# Mutations in a minibinder against a Takifugu bulb-type lectin domain-containing protein

Target sequence: MSVTVLENGSELKRGDSVLSKNSKWIALFQHDGNFVVYRTEPVWASDTHGMDPTRLCMQEDCNLVMYNDEEKPRWHTNTSKGGRNTCVLSLTDEGKLVLKKDGQQLWNSDRDHGMK

Starting binder sequence: SDEARAERMGARFKKLTGPAAEQSRKQYELLLRIYKNPRLSPAKKADFLLTMADVERELRGFERAAQ

This is the structural model for those sequences.
């Protein structure tokens, strides 16, 4: 399964992906638990391979979080916000993951790796 | 070989048209392009084959619906 935008309240499972609009880049939540941006070679990774996450959740609080089957967090962007939120994760046509709240960038893969 | 089979499936799925299959077809094309990279490790190739098999099942479903 693939999407072009991952909205808050939605999740990726292992094997799911986010595609850029120009279809030249893919962010793949791999079966080994890693989340990796590719064009032909990896250009960014969460480095969660060999860990046990099964869900990558774009949460209502704007945090992007990996959970295992026991609901234990394994990785996150540390982007939690209070109040009402409209948050999306997308992959730009330049191969950059971007998390936005109400149209403003909170996090991007060029500047941040996320936290385990 | 796994690569030759994946290429045959890719060529087959390029014949699928229409909006319902478009996202899955684009996903398969990207996965196949990356899979064919000679620098991709054997472990990563195995992971890609699992994902490609899942997308192949989606695309075969679209083929059946189009018959």
């Amino acid at each position: 399964m693939s999407v072009t935008v991952l909205e808050n309240g939605s999740e990726l499972k292992r094997g799911d992906s986010v595609l850029s609009k120009n279809s030249k880049w893919i962010a793949l939540f791999q079966h080994d638990g890693n989340f990796v941006v590719y064009r032909t070679e990896p250009v960014w990774a969460s480095d969660t391979h060999g860990m046990d996450p099964t869900r990558l959740c774009m949460q209502e609080d704007c945090n992007l979080v990996m959970y295992n089957d026991e609901e234990k967090p394994r990785w996150h962007t540390n982007t939690s916000k209070g109040g009402r939120n409209t948050c999306v994760l997308s992959l730009t046509d330049e191969g950059k993951l971007v998390l936005k709240k109400d149209g403003q960038q909170l996090w991007n893969s060029d500047r941040d790796h996320g936290m385990k | 070989s796994d690569e030759a089979r994946a290429e045959r499936m890719g060529a087959r799925f390029k014949k699928l048209t229409g909006p319902a299959a478009e996202q899955s077809r684009k996903q398969y094309e990207l996965l196949l392009r990356i899979y064919k990279n000679p620098r991709l490790s054997p472990a990563k190739k195995a992971d890609f084959l699992l994902t490609m098999a899942d997308v192949e099942r989606e695309l075969r479903g679209f083929e059946r619906a189009a018959q």

All structures and binding outcomes described here were predicted by computation rather than measured.

## Leu30→Ala

Leu30, in the binder's second helix, packed against the target's Leu19, Ser23 and Lys24. With alanine there, the binder was predicted to hold the target far less firmly than the starting design did. No reliable bound arrangement emerged, probably because a methyl group could not fill the space leucine had occupied.

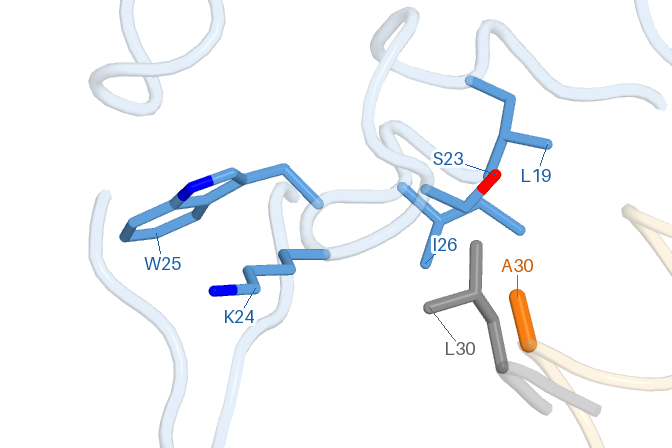
Binder Leu30→Ala near target Leu19, Ser23 and Lys24, with the old side chain gray, the new one orange and target residues blue. In every panel, a dashed line is a polar contact in that particular model; some don't hold up in repeat predictions, and the text doesn't count them.

## Leu31→Ile/Arg33→Ile

In the same helix, Leu31 rested on the target's Ile26, and Arg33 grazed its Thr40. The computed effect of two isoleucines was to weaken binding greatly. The mutant could not be placed with confidence. β-branched side chains suit helices less well, but neither mutation was tested alone.

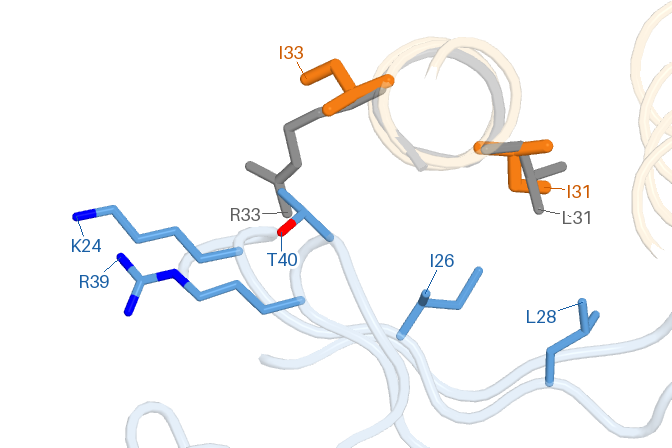
Leu31→Ile/Arg33→Ile beside target Ile26, Leu28 and Thr40.

## Arg33→Asn/Arg39→Lys/Asp47→Gly

Besides Arg33, this mutant changed the binder's loop residue Arg39, salt-bridged to target Glu41, and third-helix Asp47, hydrogen-bonded to the backbone of target His31 and Asp32. Per the model, these mutations probably lowered affinity. Asn33 and Lys39 made no lasting contact, and Gly47 only brushed His31. Losing the aspartate's hydrogen bonds was one plausible cause.

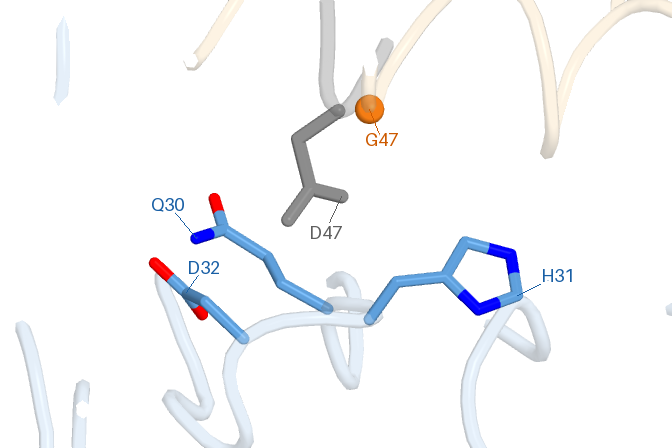
Asp47→Gly beside target Gln30, His31 and Asp32.

## Glu3→Val

Glu3, in the binder's first helix, had no persistent contact with the target. Valine, when placed in the starting design, shifted predicted binding favorably, and this mutant became the best design so far. Val3 made no steady contact either, so the interface did not explain the gain.

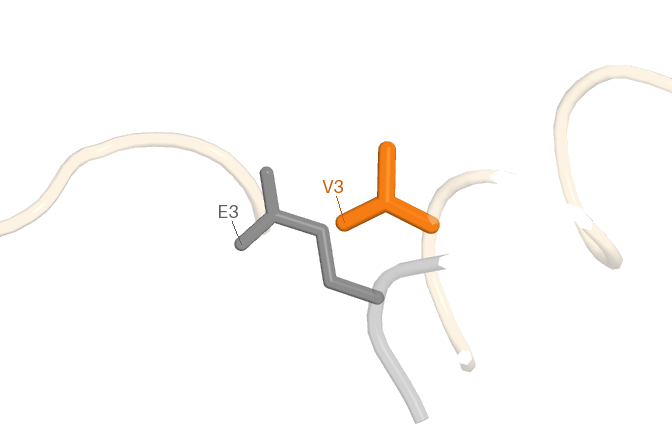
Glu3→Val, with no target residue near enough to be drawn.

## Leu30→Phe/Arg33→Lys

In the Val3 design, Leu30 lay against target Leu19, Ser23, Lys24 and Ile26, while Arg33 touched target Thr40 and hydrogen-bonded to the backbone of target Lys24 and Arg39. With both replaced, the modelled binder held the target less firmly.

Phe30 reached the target's Trp25 and Arg39 but left Ser23, and Lys33 lost the backbone bonds. Binder Gln27 and Asp54 gained hydrogen bonds, whereas Thr51 lost one and Leu31 came away from target Ile26. The bulky ring may have displaced the helix, although the lysine could equally have been responsible.

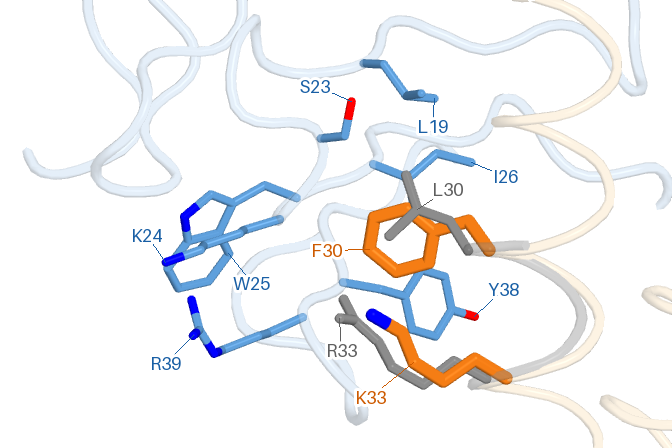
Leu30→Phe/Arg33→Lys among target Leu19, Lys24, Trp25, Ile26 and Arg39.

## Glu22→Val/Arg39→Lys/Arg60→Ile

Binder Glu22 and Arg60, in the second and third helices, had no steady target contacts, and binder Arg39 paired with target Glu41. The predicted effect was to strengthen binding, and all three mutations joined Val3 in the best design so far.

Val22 and Ile60 stayed clear of the target, Lys39 scarcely reached Glu41, and binder Glu58 lost its hydrogen bond to target Met1. These contacts did not account for the improvement, but they suggested that the arginine was dispensable.

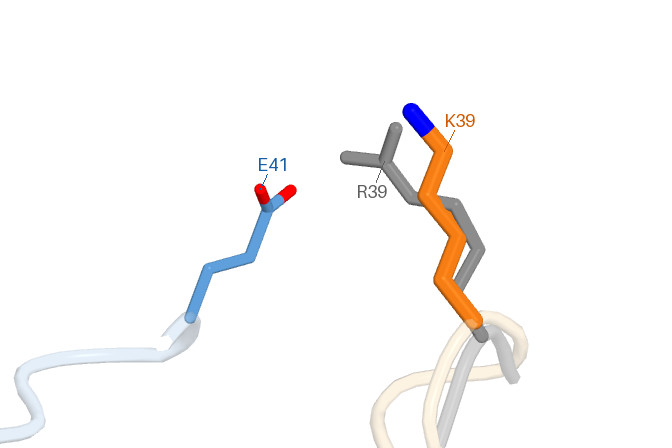
Binder Arg39→Lys opposite target Glu41.

## Gln23→Ser

Gln23, in the binder's second helix, hydrogen-bonded to the target's Ser2. According to the model, serine probably lowered affinity sharply. The new side chain still bonded to Ser2, so that bond alone seemed insufficient, and glutamine's length may also have mattered.

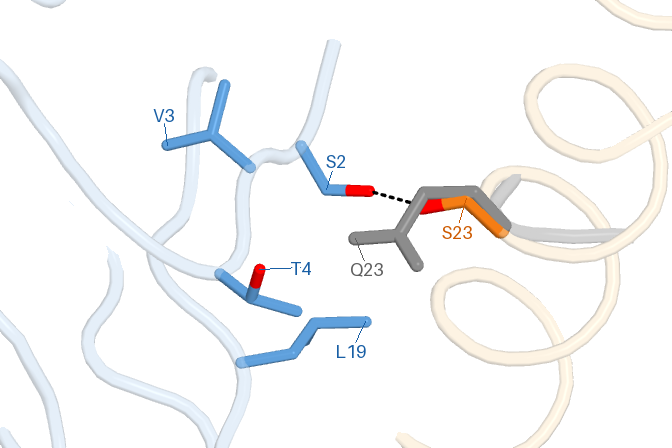
Gln23→Ser near target Ser2, Val3, Thr4 and Leu19.

## Lys26→Gln/Leu31→Ile

Binder Lys26 and Leu31, both in the second helix, leaned on target Ser23 and Ile26, respectively. Placed in the best design so far, the pair shifted computed binding very unfavorably.

Gln26 added a hydrogen bond to target Ser23, Ile31 kept its contact, and binder Asp54 bonded to target His31. However, binder Gln27 lost its bond to target Met1, and Leu30 left target Leu19. A small displacement of the helix may have outweighed the new bonds.

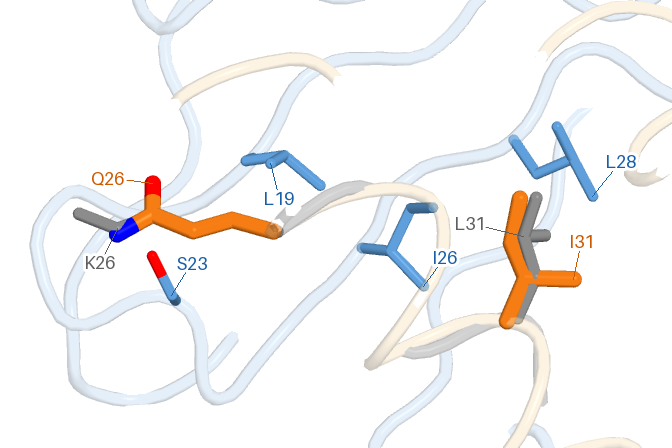
Lys26→Gln/Leu31→Ile beside target Ser23, Ile26 and Leu28.

## Gln23→Ala

This mutation replaced the binder amide that bonded to target Ser2. With alanine, the binder was expected to hold the target much less firmly. Ala23 merely grazed target Ser2 and Leu19, and binder Lys26 slipped off target Ser23. Alanine apparently lacked both the reach and the polarity required.

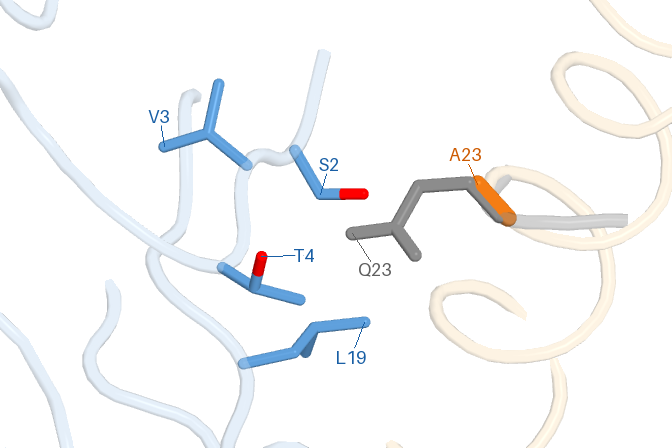
Gln23→Ala near target Ser2 and Leu19.

## Gln27→Glu

Gln27, one helical turn further along the binder, packed on target Ser2 and hydrogen-bonded to target Ser17 and the Met1 backbone. What glutamate did to predicted binding was weaken it severely.

Glu27 kept the Ser17 bond and touched Ser2 and Leu19, but lost the Met1 bond. Binder Leu30 traded target Leu19 and Ser23 for Trp25. Glutamate matches glutamine in size but is charged and normally cannot donate a hydrogen bond, which probably made it a poor fit.

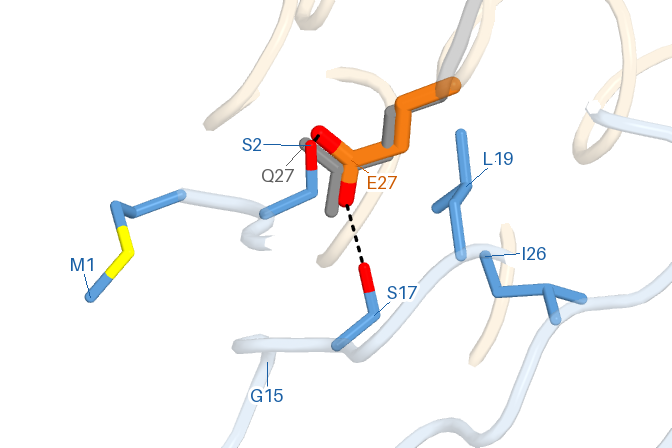
Gln27→Glu near target Met1, Ser2, Ser17 and Leu19.

## Ile34→Glu

Ile34, late in the binder's second helix, nestled against target Tyr38 and Thr40. Per the model, glutamate probably caused a large fall in affinity. No dependable complex was obtained, plausibly because a charge had replaced a well-fitted nonpolar contact.

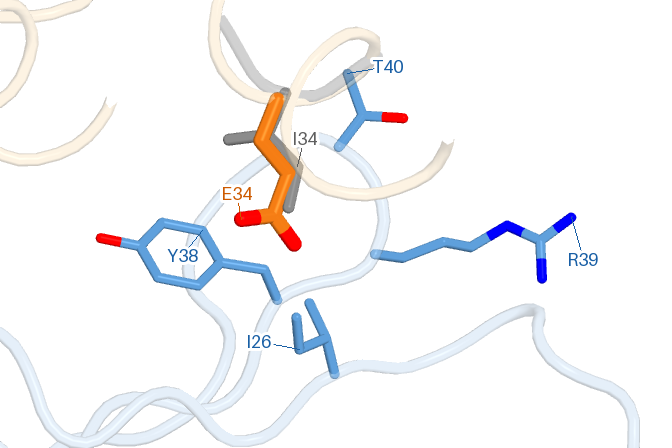
Ile34→Glu, overlaid on the earlier design's pose, near target Tyr38 and Thr40.

## Ile34→Tyr/Asp47→Asn/Asp54→Thr

Binder Ile34 contacted target Tyr38 and Thr40, Asp47 gripped the target's Gln30–Asp32 stretch, and third-helix Asp54 lightly touched target His31. Introduced into the best design so far, these mutations shifted predicted binding strongly for the worse. The binding mode became uncertain. Tyrosine may have been too large for the isoleucine's site, but the three effects could not be separated.

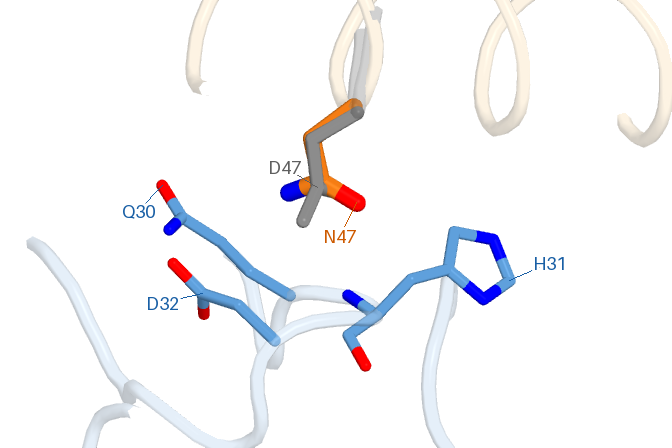
Asp47→Asn, overlaid on the earlier design's pose, beside target Gln30, His31 and Asp32.

## Gln27→Leu/Leu30→Arg

Binder Gln27 bonded to target Met1 and Ser17, and Leu30 covered the patch around target Leu19 and Ile26. With both mutations, the computed hold on the target was far weaker. No convincing placement was found. The pair removed a hydrogen-bonding amide and put a charge on a partly hydrophobic surface, and either could have been costly.

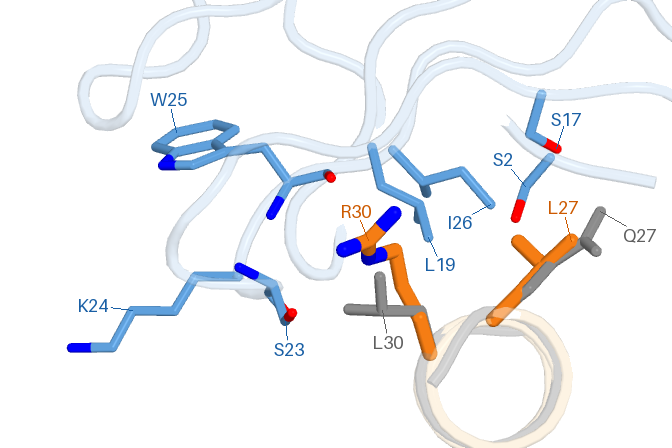
Gln27→Leu/Leu30→Arg, overlaid on the earlier design's pose, near target Ser17, Leu19 and Ile26.

## Gln23→Ile

Binder Gln23, the hydrogen-bond partner of target Ser2, was here exchanged for a branched hydrocarbon. The modelled effect was to weaken binding greatly. Ile23 packed on Ser2 without bonding, and binder Gln27 gained contact with target Leu19 but lost its Met1 bond. Together with serine and alanine, this suggested that the position needed length and polarity at once.

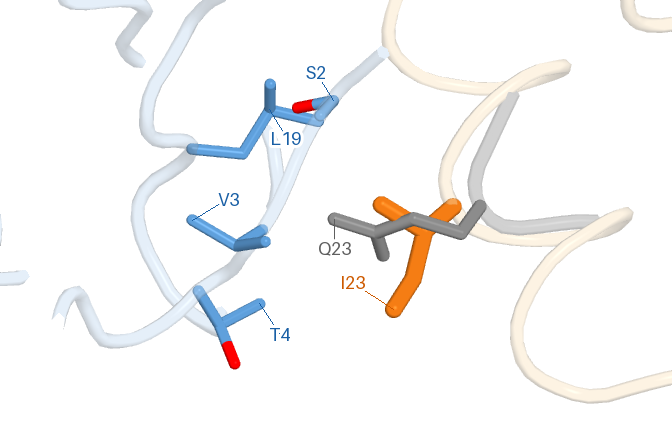
Gln23→Ile near target Ser2, Val3 and Leu19.

## Arg33→Glu/Asp47→Lys/Glu58→Gln

Binder Arg33 skimmed target Lys24, Arg39 and Thr40, Asp47 bonded to the backbone of target His31 and Asp32, and third-helix Glu58 brushed target Met1. The model indicated that these mutations probably reduced affinity a great deal.

Glu33 and Lys47 made no stable contacts, and binder Leu50 and Thr51 lost their hold on target His31 and Gly15. Gln58 packed on Met1, and binder Gln23 gained bonds to target Ser2 and Val3. Although Asp47 had sat near the like-charged Asp32, its ability to accept backbone hydrogen bonds, which lysine lacks, may have mattered more than that repulsion.

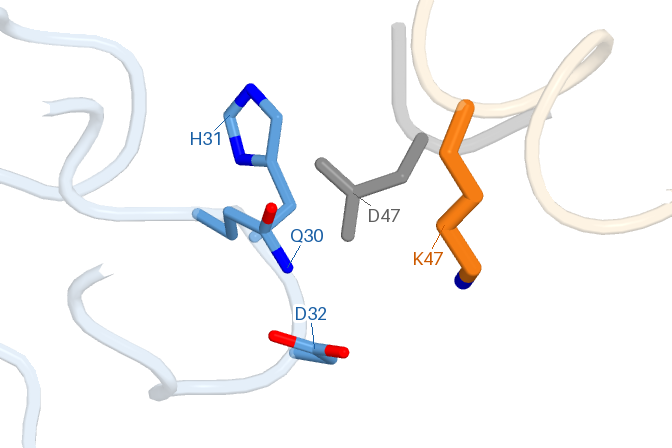
Asp47→Lys beside target Gln30, His31 and Asp32.

## Gln23→Asp/Gln27→Asn

The binder's two glutamines bonded to target Met1, Ser2 and Ser17. Their replacement in the best design so far moved predicted binding sharply in the unfavorable direction. Asp23 hardly reached Ser2, Asn27 packed on it without hydrogen bonds, and binder Lys26 left target Ser23. Both side chains were polar but probably too short.

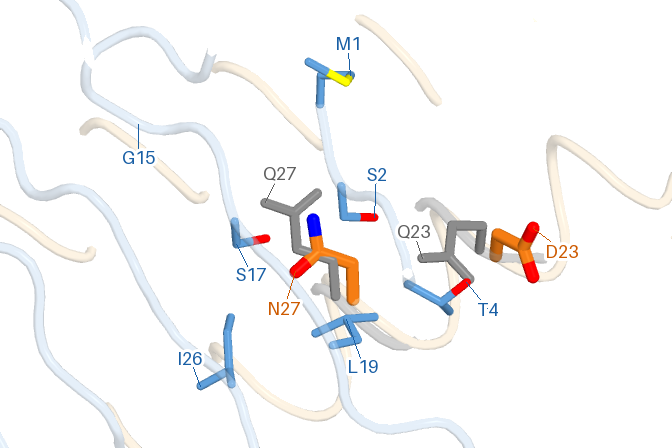
Gln23→Asp/Gln27→Asn near target Met1, Ser2 and Ser17.

## Gln27→Glu/Leu30→Ala

This mutant combined changes to the binder's amide at target Met1 and Ser17 and its leucine at target Leu19 and Ile26. With both, the binder was predicted to hold on far less firmly. It had no well-defined bound position, and neither mutation appeared to compensate for the other.

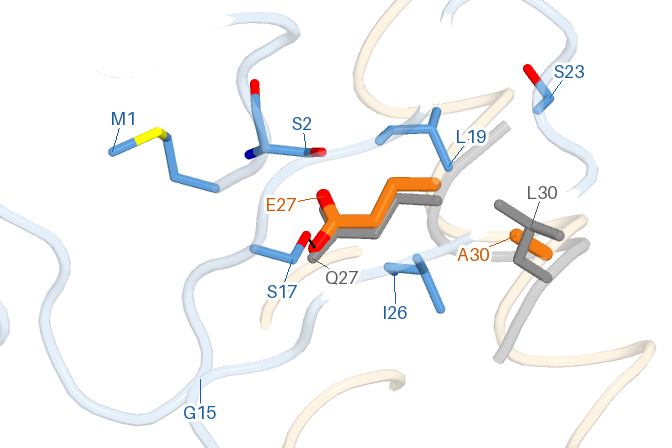
Gln27→Glu/Leu30→Ala near target Met1, Ser17, Leu19 and Ile26.

## Leu30→Ala

Binder Leu30, packed against target Leu19, Ser23, Lys24 and Ile26, was now shortened in the design carrying Val3, Val22, Lys39 and Ile60. The computed effect was again to weaken binding drastically. The complex remained unresolved, suggesting that the accumulated mutations had not eased the dependence on this leucine.

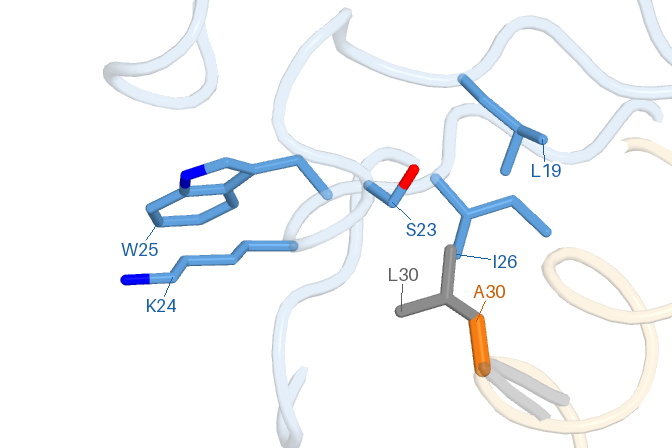
Leu30→Ala, overlaid on the earlier design's pose, near target Leu19, Ser23, Lys24 and Ile26.

## Lys44→Leu/Asp54→Glu

In the binder's third helix, Lys44 hydrogen-bonded to target Tyr38, and Asp54 only just reached target His31. Per the model, the pair probably boosted affinity, and both mutations were kept.

Leu44 gave up the bond and lay loosely by target Gln30, Asp32 and Tyr38, while Glu54 hydrogen-bonded to His31. Binder Leu31 gained packing on target Leu28, and Glu58 recovered its Met1 bond. Glutamate's extra methylene may have improved the reach to His31, though neither mutation could be credited alone.

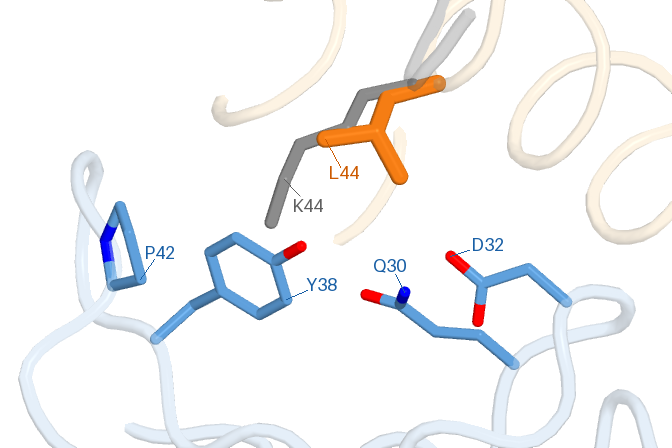
Lys44→Leu near target Gln30, Asp32, Tyr38 and Pro42.

## The final design

The best design overall carried Glu3→Val/Glu22→Val/Arg39→Lys/Lys44→Leu/Asp54→Glu/Arg60→Ile. It was predicted to bind far better than the starting design, through a confidently modelled interface.

Final binder sequence: SDVARAERMGARFKKLTGPAAVQSRKQYELLLRIYKNPKLSPALKADFLLTMAEVERELIGFERAAQ

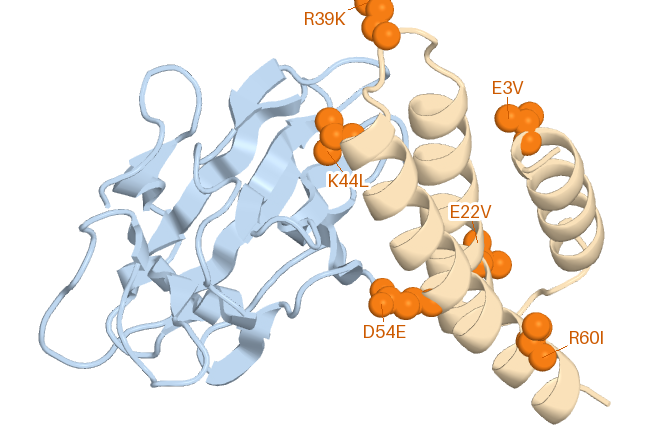
The final complex, with the target pale blue, the binder pale orange and side chains that differ from the start as orange spheres.

## What the target wants from a binder

The clearest evidence concerned the binder's second helix. The predictions favored long, neutral amides at positions 23 and 27, facing target Met1, Ser2 and Ser17. They also favored medium-sized aliphatic residues, with Leu30 on the patch around target Leu19 and Ile26, and Ile34 against target Tyr38 and Thr40. Support for keeping binder Leu31 and Arg33 came only from combined mutants.

In the third helix, the predictions tentatively favored Asp47 as an acceptor for the backbone of target His31 and Asp32, and Glu54 reaching His31. Binder Phe48, on target Leu28 and Tyr38, and Leu50 and Thr51, on target His31 and Gly15, completed this surface but were never varied. Binder positions 39 and 44 tolerated change, and in the final model Lys39 formed a salt bridge with target Glu41.

The predictions argued against shortening the glutamines or Leu30, and against placing a negative charge at position 27 or 34. An added hydrogen bond did not ensure better predicted binding, particularly when established contacts were lost alongside it.